Binder design against a CdiI immunity protein

The target is a CdiI immunity protein domain-containing protein from an Acidobacteriota bacterium.

Target sequence: MNDYRFKFAELYQFFGGYFYQGWAADYRWEGVNPNFAAVVRHFKAVNPPIMVSRVRNQLEDLLALELGEEELTAALNKLGNNYRPLAEQSTNRRWLEQILEILGESPTSSRVLRELQ

Starting minibinder sequence: MSEEKRRKLLEFIEEARRYHEEHGTPALVTPVFNPDDGTYYIEVDGERVEFELKSQAWRFIRAYRALRYIGLSDEEIAEKLAPKRASIRRVA

Predicted structure:
């Protein structure tokens, strides 16, 4: 199975739709970075929960492949990701884990950050 | 919006639905760059919708998937996607 777009179709739509080249121009925030977290929270707010779950599940599957950073960069490019500033300051794996963390907040926590209820 | 543009939009939405029904998965549309005029389009089985900016195409795609997923009819989706001109959604 070498067709990332077929195997990870929901991630393809997620990265292409929210992290396309130029996405930051449509999404400006004052104050503290990172802007990607605001985009992910927006995705959660405007999409059905089952669609958010599908993206989360496929992201877990992608991370479970245990790809090295170079392979992960290539996979993300094939999946429509055109944004790299966070990857240059951190690893792609860490960035994706942060996205996973955000995707898990709304269904299980009372508020945005740090909460255990 | 012109009658022709409304008709083409609805035709695209109908083809995307037909694709989903035939294949069991939503159409995997992505914007295609047209170098002749610097615009973008999306296409399913020959039906196209055109955009000036790549971001507009992706906003359309995102909105389409969400609306289809919650079960709106083709006409309802076309109506919600047609007003791409400066519509501002106000809170009540």
């Amino acid at each position: 199975m070498n067709d990332y777009r077929f195997k990870f179709a929901e991630l393809y739509q997620f990265f292409g739709g929210y992290f396309y080249q130029g996405w930051a121009a449509d999404y400006r925030w004052e104050g503290v970075n990172p802007n990607f977290a605001a985009v992910v929270r927006h995705f959660k707010a405007v999409n059905p929960p089952i669609m958010v779950s599908r993206v989360r599940n496929q992201l877990e599957d992608l991370l479970a492949l245990e790809l090295g950073e170079e392979e992960l960069t290539a996979a993300l490019n094939k999946l429509g990701n055109n944004y790299r500033p966070l990857a240059e300051q951190s690893t792609n794996r860490r960035w994706l884990e942060q996205i996973l963390e955000i995707l898990g907040e709304s269904p299980t926590s009372s508020r945005v950050l740090r909460e255990l209820q | 919006m012109s009658e022709e543009k409304r008709r083409k939009l609805l035709e695209f939405i109908e083809e995307a639905r037909r694709y989903h029904e035939e294949h069991g998965t939503p159409a995997l549309v992505t914007p295609v760059f047209n170098p002749d005029d610097g615009t973008y389009y999306i296409e399913v089985d020959g039906e196209r919708v055109e955009f000036e900016l790549k971001s507009q195409a992706w906003r359309f795609i995102r909105a389409y998937r969400a609306l289809r997923y919650i079960g709106l009819s083709d006409e309802e989706i076309a109506e919600k996607l047609a007003p791409k001109r400066a519509s501002i959604r106000r809170v009540a």

Every structure and binding outcome here comes from computation, not experiment.

Design 1. Is swapping the binder's leucine 28 to isoleucine something I'd regret ordering? Prediction: No, it improves binding. The starting binder has no reliable pose, whereas loop residue Ile28 settles against the target's Ala9 and Tyr12. Its earlier branching may suit this nonpolar patch. The design becomes the parent sequence, the best so far and the basis for further swaps.

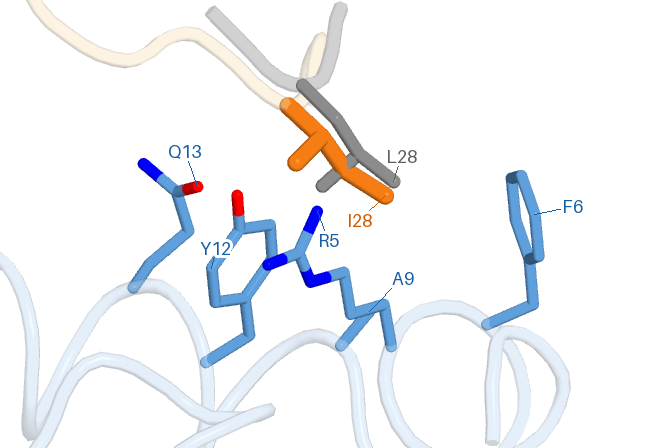
Leucine 28 to isoleucine near target Ala9 and Tyr12, with the old side chain gray, the new one orange and target residues blue. These views use one predicted model apiece and draw its polar contacts as dashes; a bond that most other predictions lack is treated as absent in the text.

Design 2. Does binding get worse or better with alanine 66 to phenylalanine? Prediction: Worse, most likely. In the binder's second helix, Ala66 grazes target Val46, Asn47, Pro48 and Met51. With Phe66 the pose becomes uncertain, perhaps because the ring needs more room than this spot offers. Alanine stays.

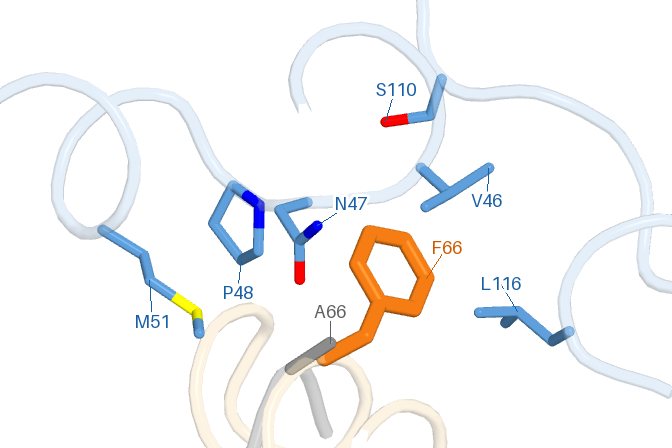
Alanine 66 to phenylalanine, overlaid on the earlier pose near target Val46, Asn47, Pro48 and Met51.

Design 3. Would valine 29 to proline count as an affinity-maturing change? Prediction: No, it erodes affinity sharply. The binder's Val29, in a loop, makes a backbone hydrogen bond to target Gln13, and the variant has no dependable pose. Proline lacks a backbone NH and restricts the chain, either of which could upset that bond. The swap is discarded.

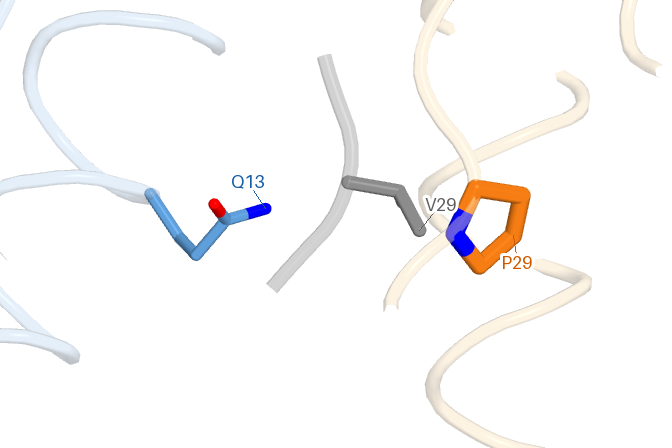
Valine 29 to proline, overlaid on the earlier pose beside target Gln13.

Design 4. Would leaving lysine 54 to isoleucine off the panel mean missing a better binder? Prediction: No, binding declines steeply. Lys54, in the binder's second helix, has no lasting contact with the target, yet Ile54 leaves the pose unresolved. The contacts do not explain this, and lysine stays.

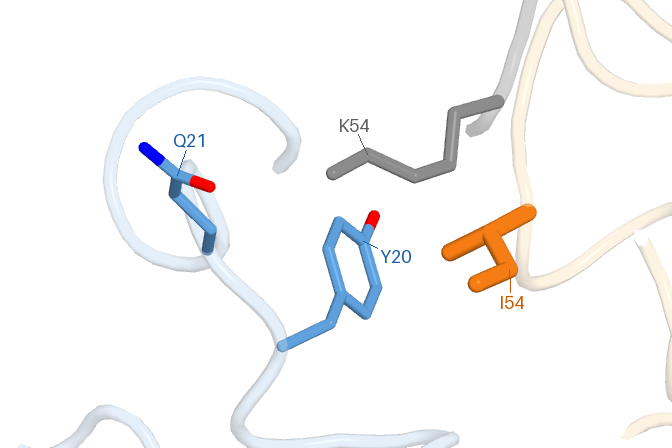
Lysine 54 to isoleucine, overlaid on the earlier pose near target Tyr20 and Gln21.

Design 5. Up, down or flat: binding after alanine 27 to proline, valine 29 to leucine and threonine 30 to glutamate? Prediction: Up. In the binder's loop, Pro27 now brushes target Gln13, and Leu29 keeps the backbone bond to it. Where Thr30 only rested on target Tyr12, Glu30 also hydrogen-bonds to it and forms a salt bridge with Arg5. The pose shifts, bringing binder Ile28, Ser55 and Trp58 against target Phe6, Tyr20 and Tyr12, respectively. The charge pairing plausibly helps, but no single swap can take the credit. All three enter the parent sequence.

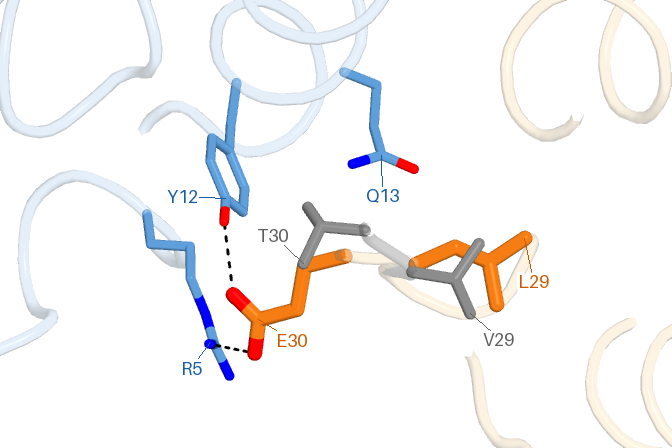
Threonine 30 to glutamate and valine 29 to leucine, with target Arg5, Tyr12 and Gln13.

Design 6. Would tryptophan 58 to tyrosine tighten or loosen the grip on the target? Prediction: Loosen it. From the binder's second helix, Trp58 covers target Tyr12, Gly16, Gly17 and Tyr20, while Tyr58 reaches only Gly16 and Tyr20. Glycines leave a bare surface that the broader ring probably fills better. Binder Arg65 gains contact with target Met51, but binder Arg59 loses its salt bridge to target Asp26, and binder Tyr69 its hydrogen bond to target Arg54. Tryptophan stays.

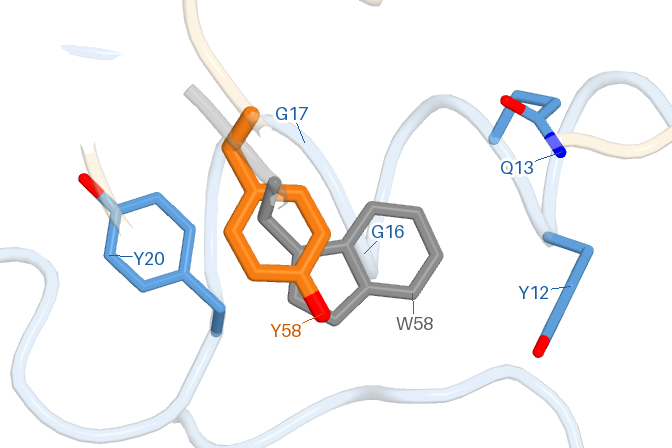
Tryptophan 58 to tyrosine, with target Tyr12, Gln13, Gly16, Gly17 and Tyr20.

Design 7. Would I regret ordering glutamate 30 to lysine? Prediction: Probably, as binding gets much worse. Binder Glu30 pairs with target Arg5 and hydrogen-bonds to Tyr12, whereas Lys30 yields no trustworthy pose. A positive charge facing the arginine likely turns attraction into repulsion. Glutamate is retained.

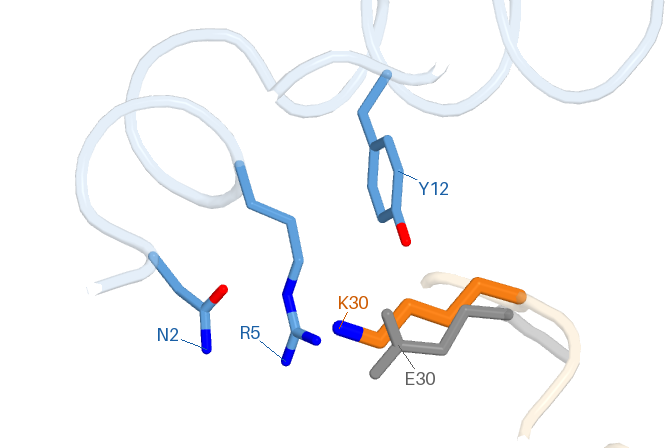
Glutamate 30 to lysine, overlaid on the earlier pose near target Asn2, Arg5 and Tyr12.

Design 8. Can you tell me whether binding gets worse or better with proline 26 to threonine? Prediction: Much better, most likely. Neither residue at this loop position holds a contact with the target. Nearby, however, the binder's Gly24 backbone gains a hydrogen bond to target Arg54, and its Thr25 gains one to target Glu10. Binder Arg65 also settles on target Met51. Removing proline's constraint may let the loop fit more closely. Thr26 joins the parent sequence.

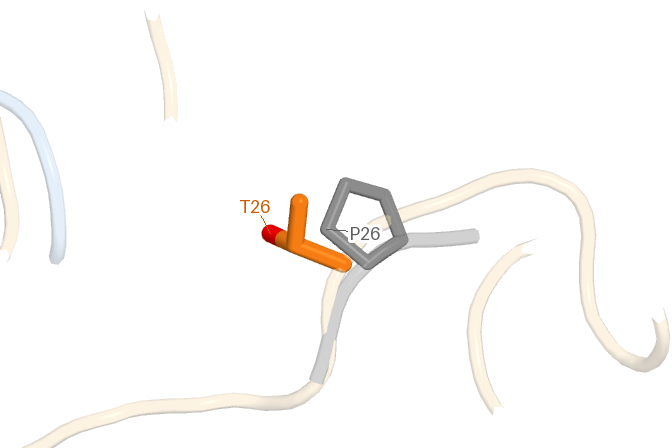
Proline 26 to threonine, with no target residue near enough to draw.

Design 9. Would isoleucine 61 to phenylalanine mature affinity? Prediction: No, affinity falls a long way. Ile61, in the binder's second helix, only skims target Gln13, and with Phe61 no convincing pose emerges. The ring may crowd the interface or disturb the binder's own packing. Isoleucine stays.

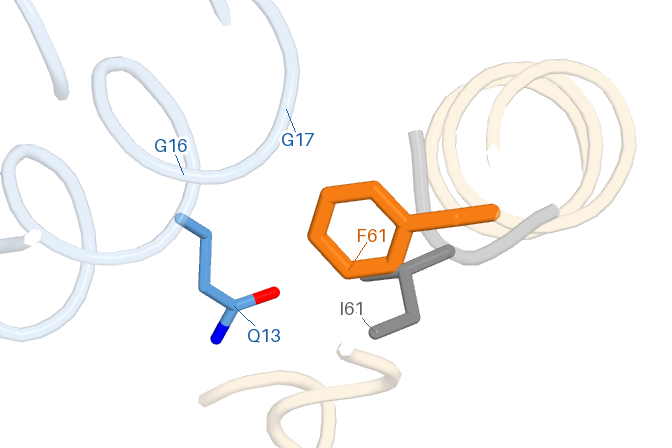
Isoleucine 61 to phenylalanine, with target Gln13, Gly16 and Gly17.

Design 10. Would skipping the combination of glutamate 30 to tyrosine, alanine 66 to glutamine and arginine 89 to lysine mean missing a better binder? Prediction: No, it binds far more weakly. Binder Tyr30 still lies on target Tyr12 but gives up the hydrogen bond and the Arg5 salt bridge. Gln66 replaces alanine's light contacts with a hydrogen bond to target Tyr18 and packing on Asn47. Loop position 89 has no steady contact either way. Binder Gly24 and Tyr69 lose contacts with target Arg54, as binder Ile70 does with target Pro48. The missing charge is a plausible cause, though the swaps cannot be separated. None is kept.

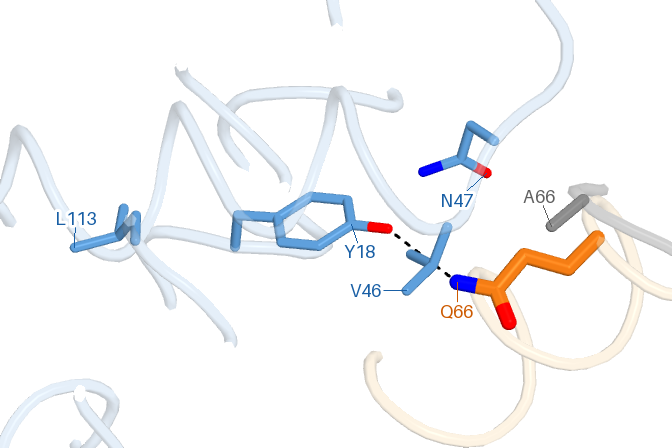
Alanine 66 to glutamine, with target Tyr18, Val46, Asn47 and Leu113.

Design 11. Is binding up, down or flat after leucine 53 to arginine and isoleucine 70 to alanine? Prediction: Up. Binder loop position 53 has no stable contact before or after. In the second helix, Ile70 presses on target Pro48, which Ala70 only grazes. These contacts do not account for the gain, and either swap could be responsible. Both pass into the parent sequence.

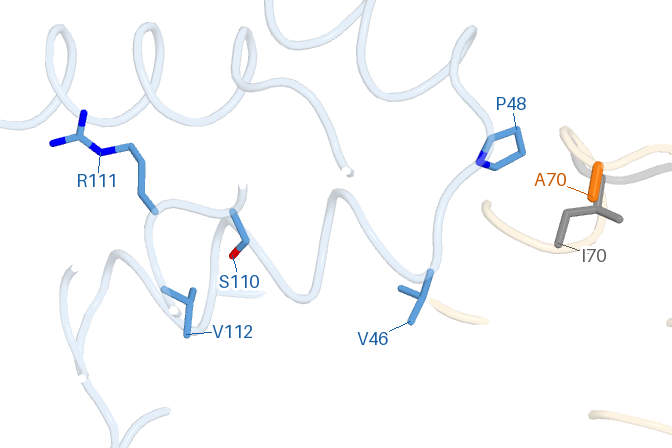
Isoleucine 70 to alanine, with target Val46, Pro48, Ser110, Arg111 and Val112.

Design 12. Does arginine 65 to serine tighten or loosen the grip? Prediction: It loosens it greatly. From the binder's second helix, Arg65 forms a salt bridge with target Glu10 and lies along Gln13 and Met51. Ser65 hydrogen-bonds to Gln13 and still meets Met51, but a short, neutral side chain cannot replace the charge pair, which probably matters most. Binder Arg59 also leaves target Tyr20, and binder Tyr69 loses its hydrogen bond to target Arg54. Arginine stays.

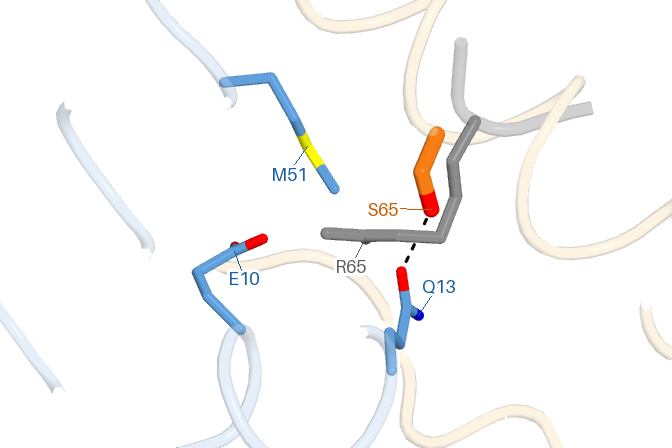
Arginine 65 to serine, with target Glu10, Gln13 and Met51.

Design 13. Is alanine 70 to leucine an order I'd regret? Prediction: Not really, as binding is about the same. Binder Leu70 sits more fully on target Pro48 than alanine does, while the backbone bond from binder Gly24 to target Arg54 disappears. Extra bulk here seems to bring no net benefit, and the parent sequence keeps alanine.

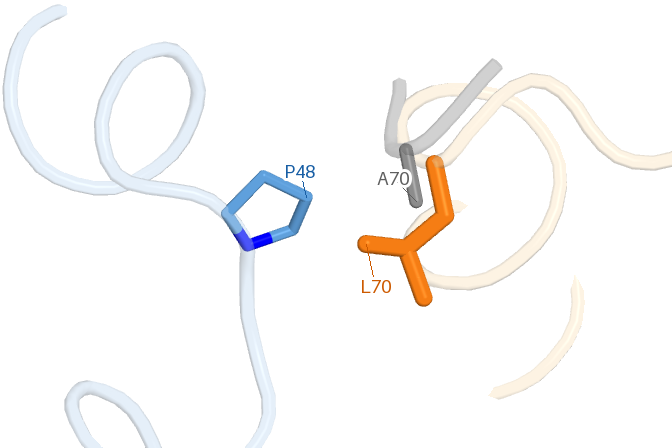
Alanine 70 to leucine beside target Pro48.

Design 14. Is binding worse or better with isoleucine 28 to leucine? Prediction: Worse, most likely. Binder Ile28 nestles against target Phe6, Ala9 and Tyr12, while Leu28 misses Ala9. The two residues are equal in size, so shape probably decides the fit, in agreement with design 1. Isoleucine stays.

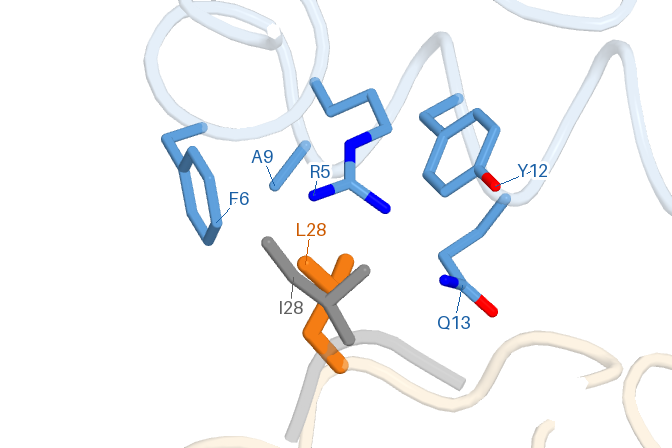
Isoleucine 28 to leucine, with target Arg5, Phe6, Ala9, Tyr12 and Gln13.

Design 15. Is alanine 66 to tyrosine an affinity-maturing swap? Prediction: No, it erodes affinity badly. Binder Ala66 lightly meets target Val46, Asn47 and Pro48, whereas Tyr66 leans on Val46 alone. Together with the phenylalanine and glutamine variants, this suggests little room for a larger side chain. Alanine remains.

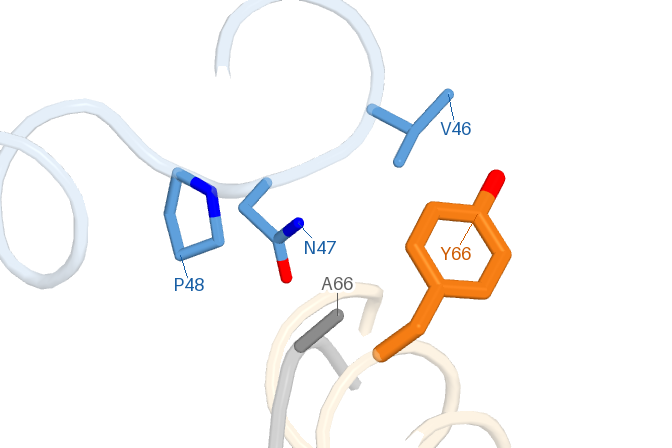
Alanine 66 to tyrosine, with target Val46, Asn47 and Pro48.

Design 16. If I drop serine 55 to isoleucine from the panel, do I miss a better binder? Prediction: No, binding declines severely. Both residues touch target Tyr20 from the binder's second helix. With Ile55, however, binder Trp58 loses target Gly17, binder Arg59 loses target Tyr20, and binder Tyr69 no longer hydrogen-bonds to target Arg54. The bulkier branch may prop the helix away from the target. Serine stays.

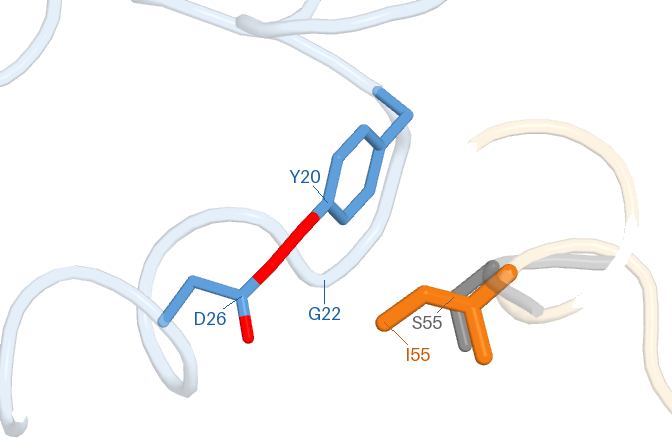
Serine 55 to isoleucine, with target Tyr20, Gly22 and Asp26.

The best overall is design 11, which has a confidently modelled interface and is predicted to bind far better than the start. It carries Thr26, Pro27, Ile28, Leu29, Glu30, Arg53 and Ala70.

Final sequence: MSEEKRRKLLEFIEEARRYHEEHGTTPILEPVFNPDDGTYYIEVDGERVEFERKSQAWRFIRAYRALRYAGLSDEEIAEKLAPKRASIRRVA

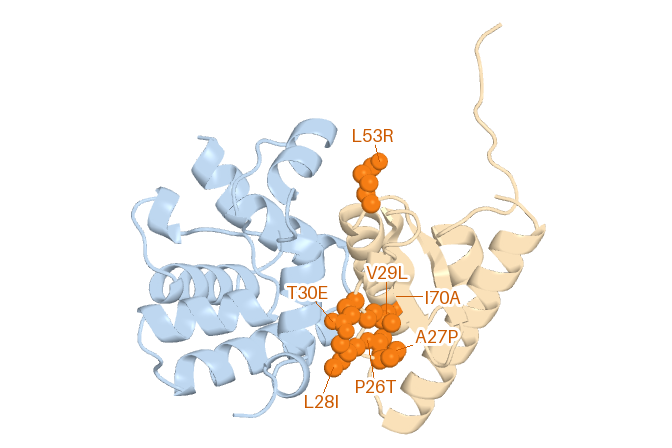
The final complex, with the target pale blue, the binder pale orange and side chains that differ from the start as orange spheres.

For this target, the predictions favor a binder that engages through a loop and its second helix. In the loop, they favor isoleucine at 28 against target Phe6, Ala9 and Tyr12, a backbone at 29 able to bond with target Gln13, and glutamate at 30 facing target Arg5. Threonine is preferred to proline at 26, possibly because it helps binder Gly24 reach target Arg54.

On the helix, they favor tryptophan's broad ring at 58 over target Gly16 and Gly17, arginine at 65 opposite target Glu10, and small residues at 55 and 66. Further contacts, not tested by swaps, come from binder Arg59 on target Tyr20, binder Arg62 on target Gly17 and Tyr18, and binder Tyr69 on target Pro48, Ile50, Met51 and Arg54. Position 70 accepts alanine or leucine.

The predictions argue against proline at binder position 29, a positive charge at 30, isoleucine at 54 or 55, aromatic rings at 61 or 66, and smaller replacements at 58 or 65.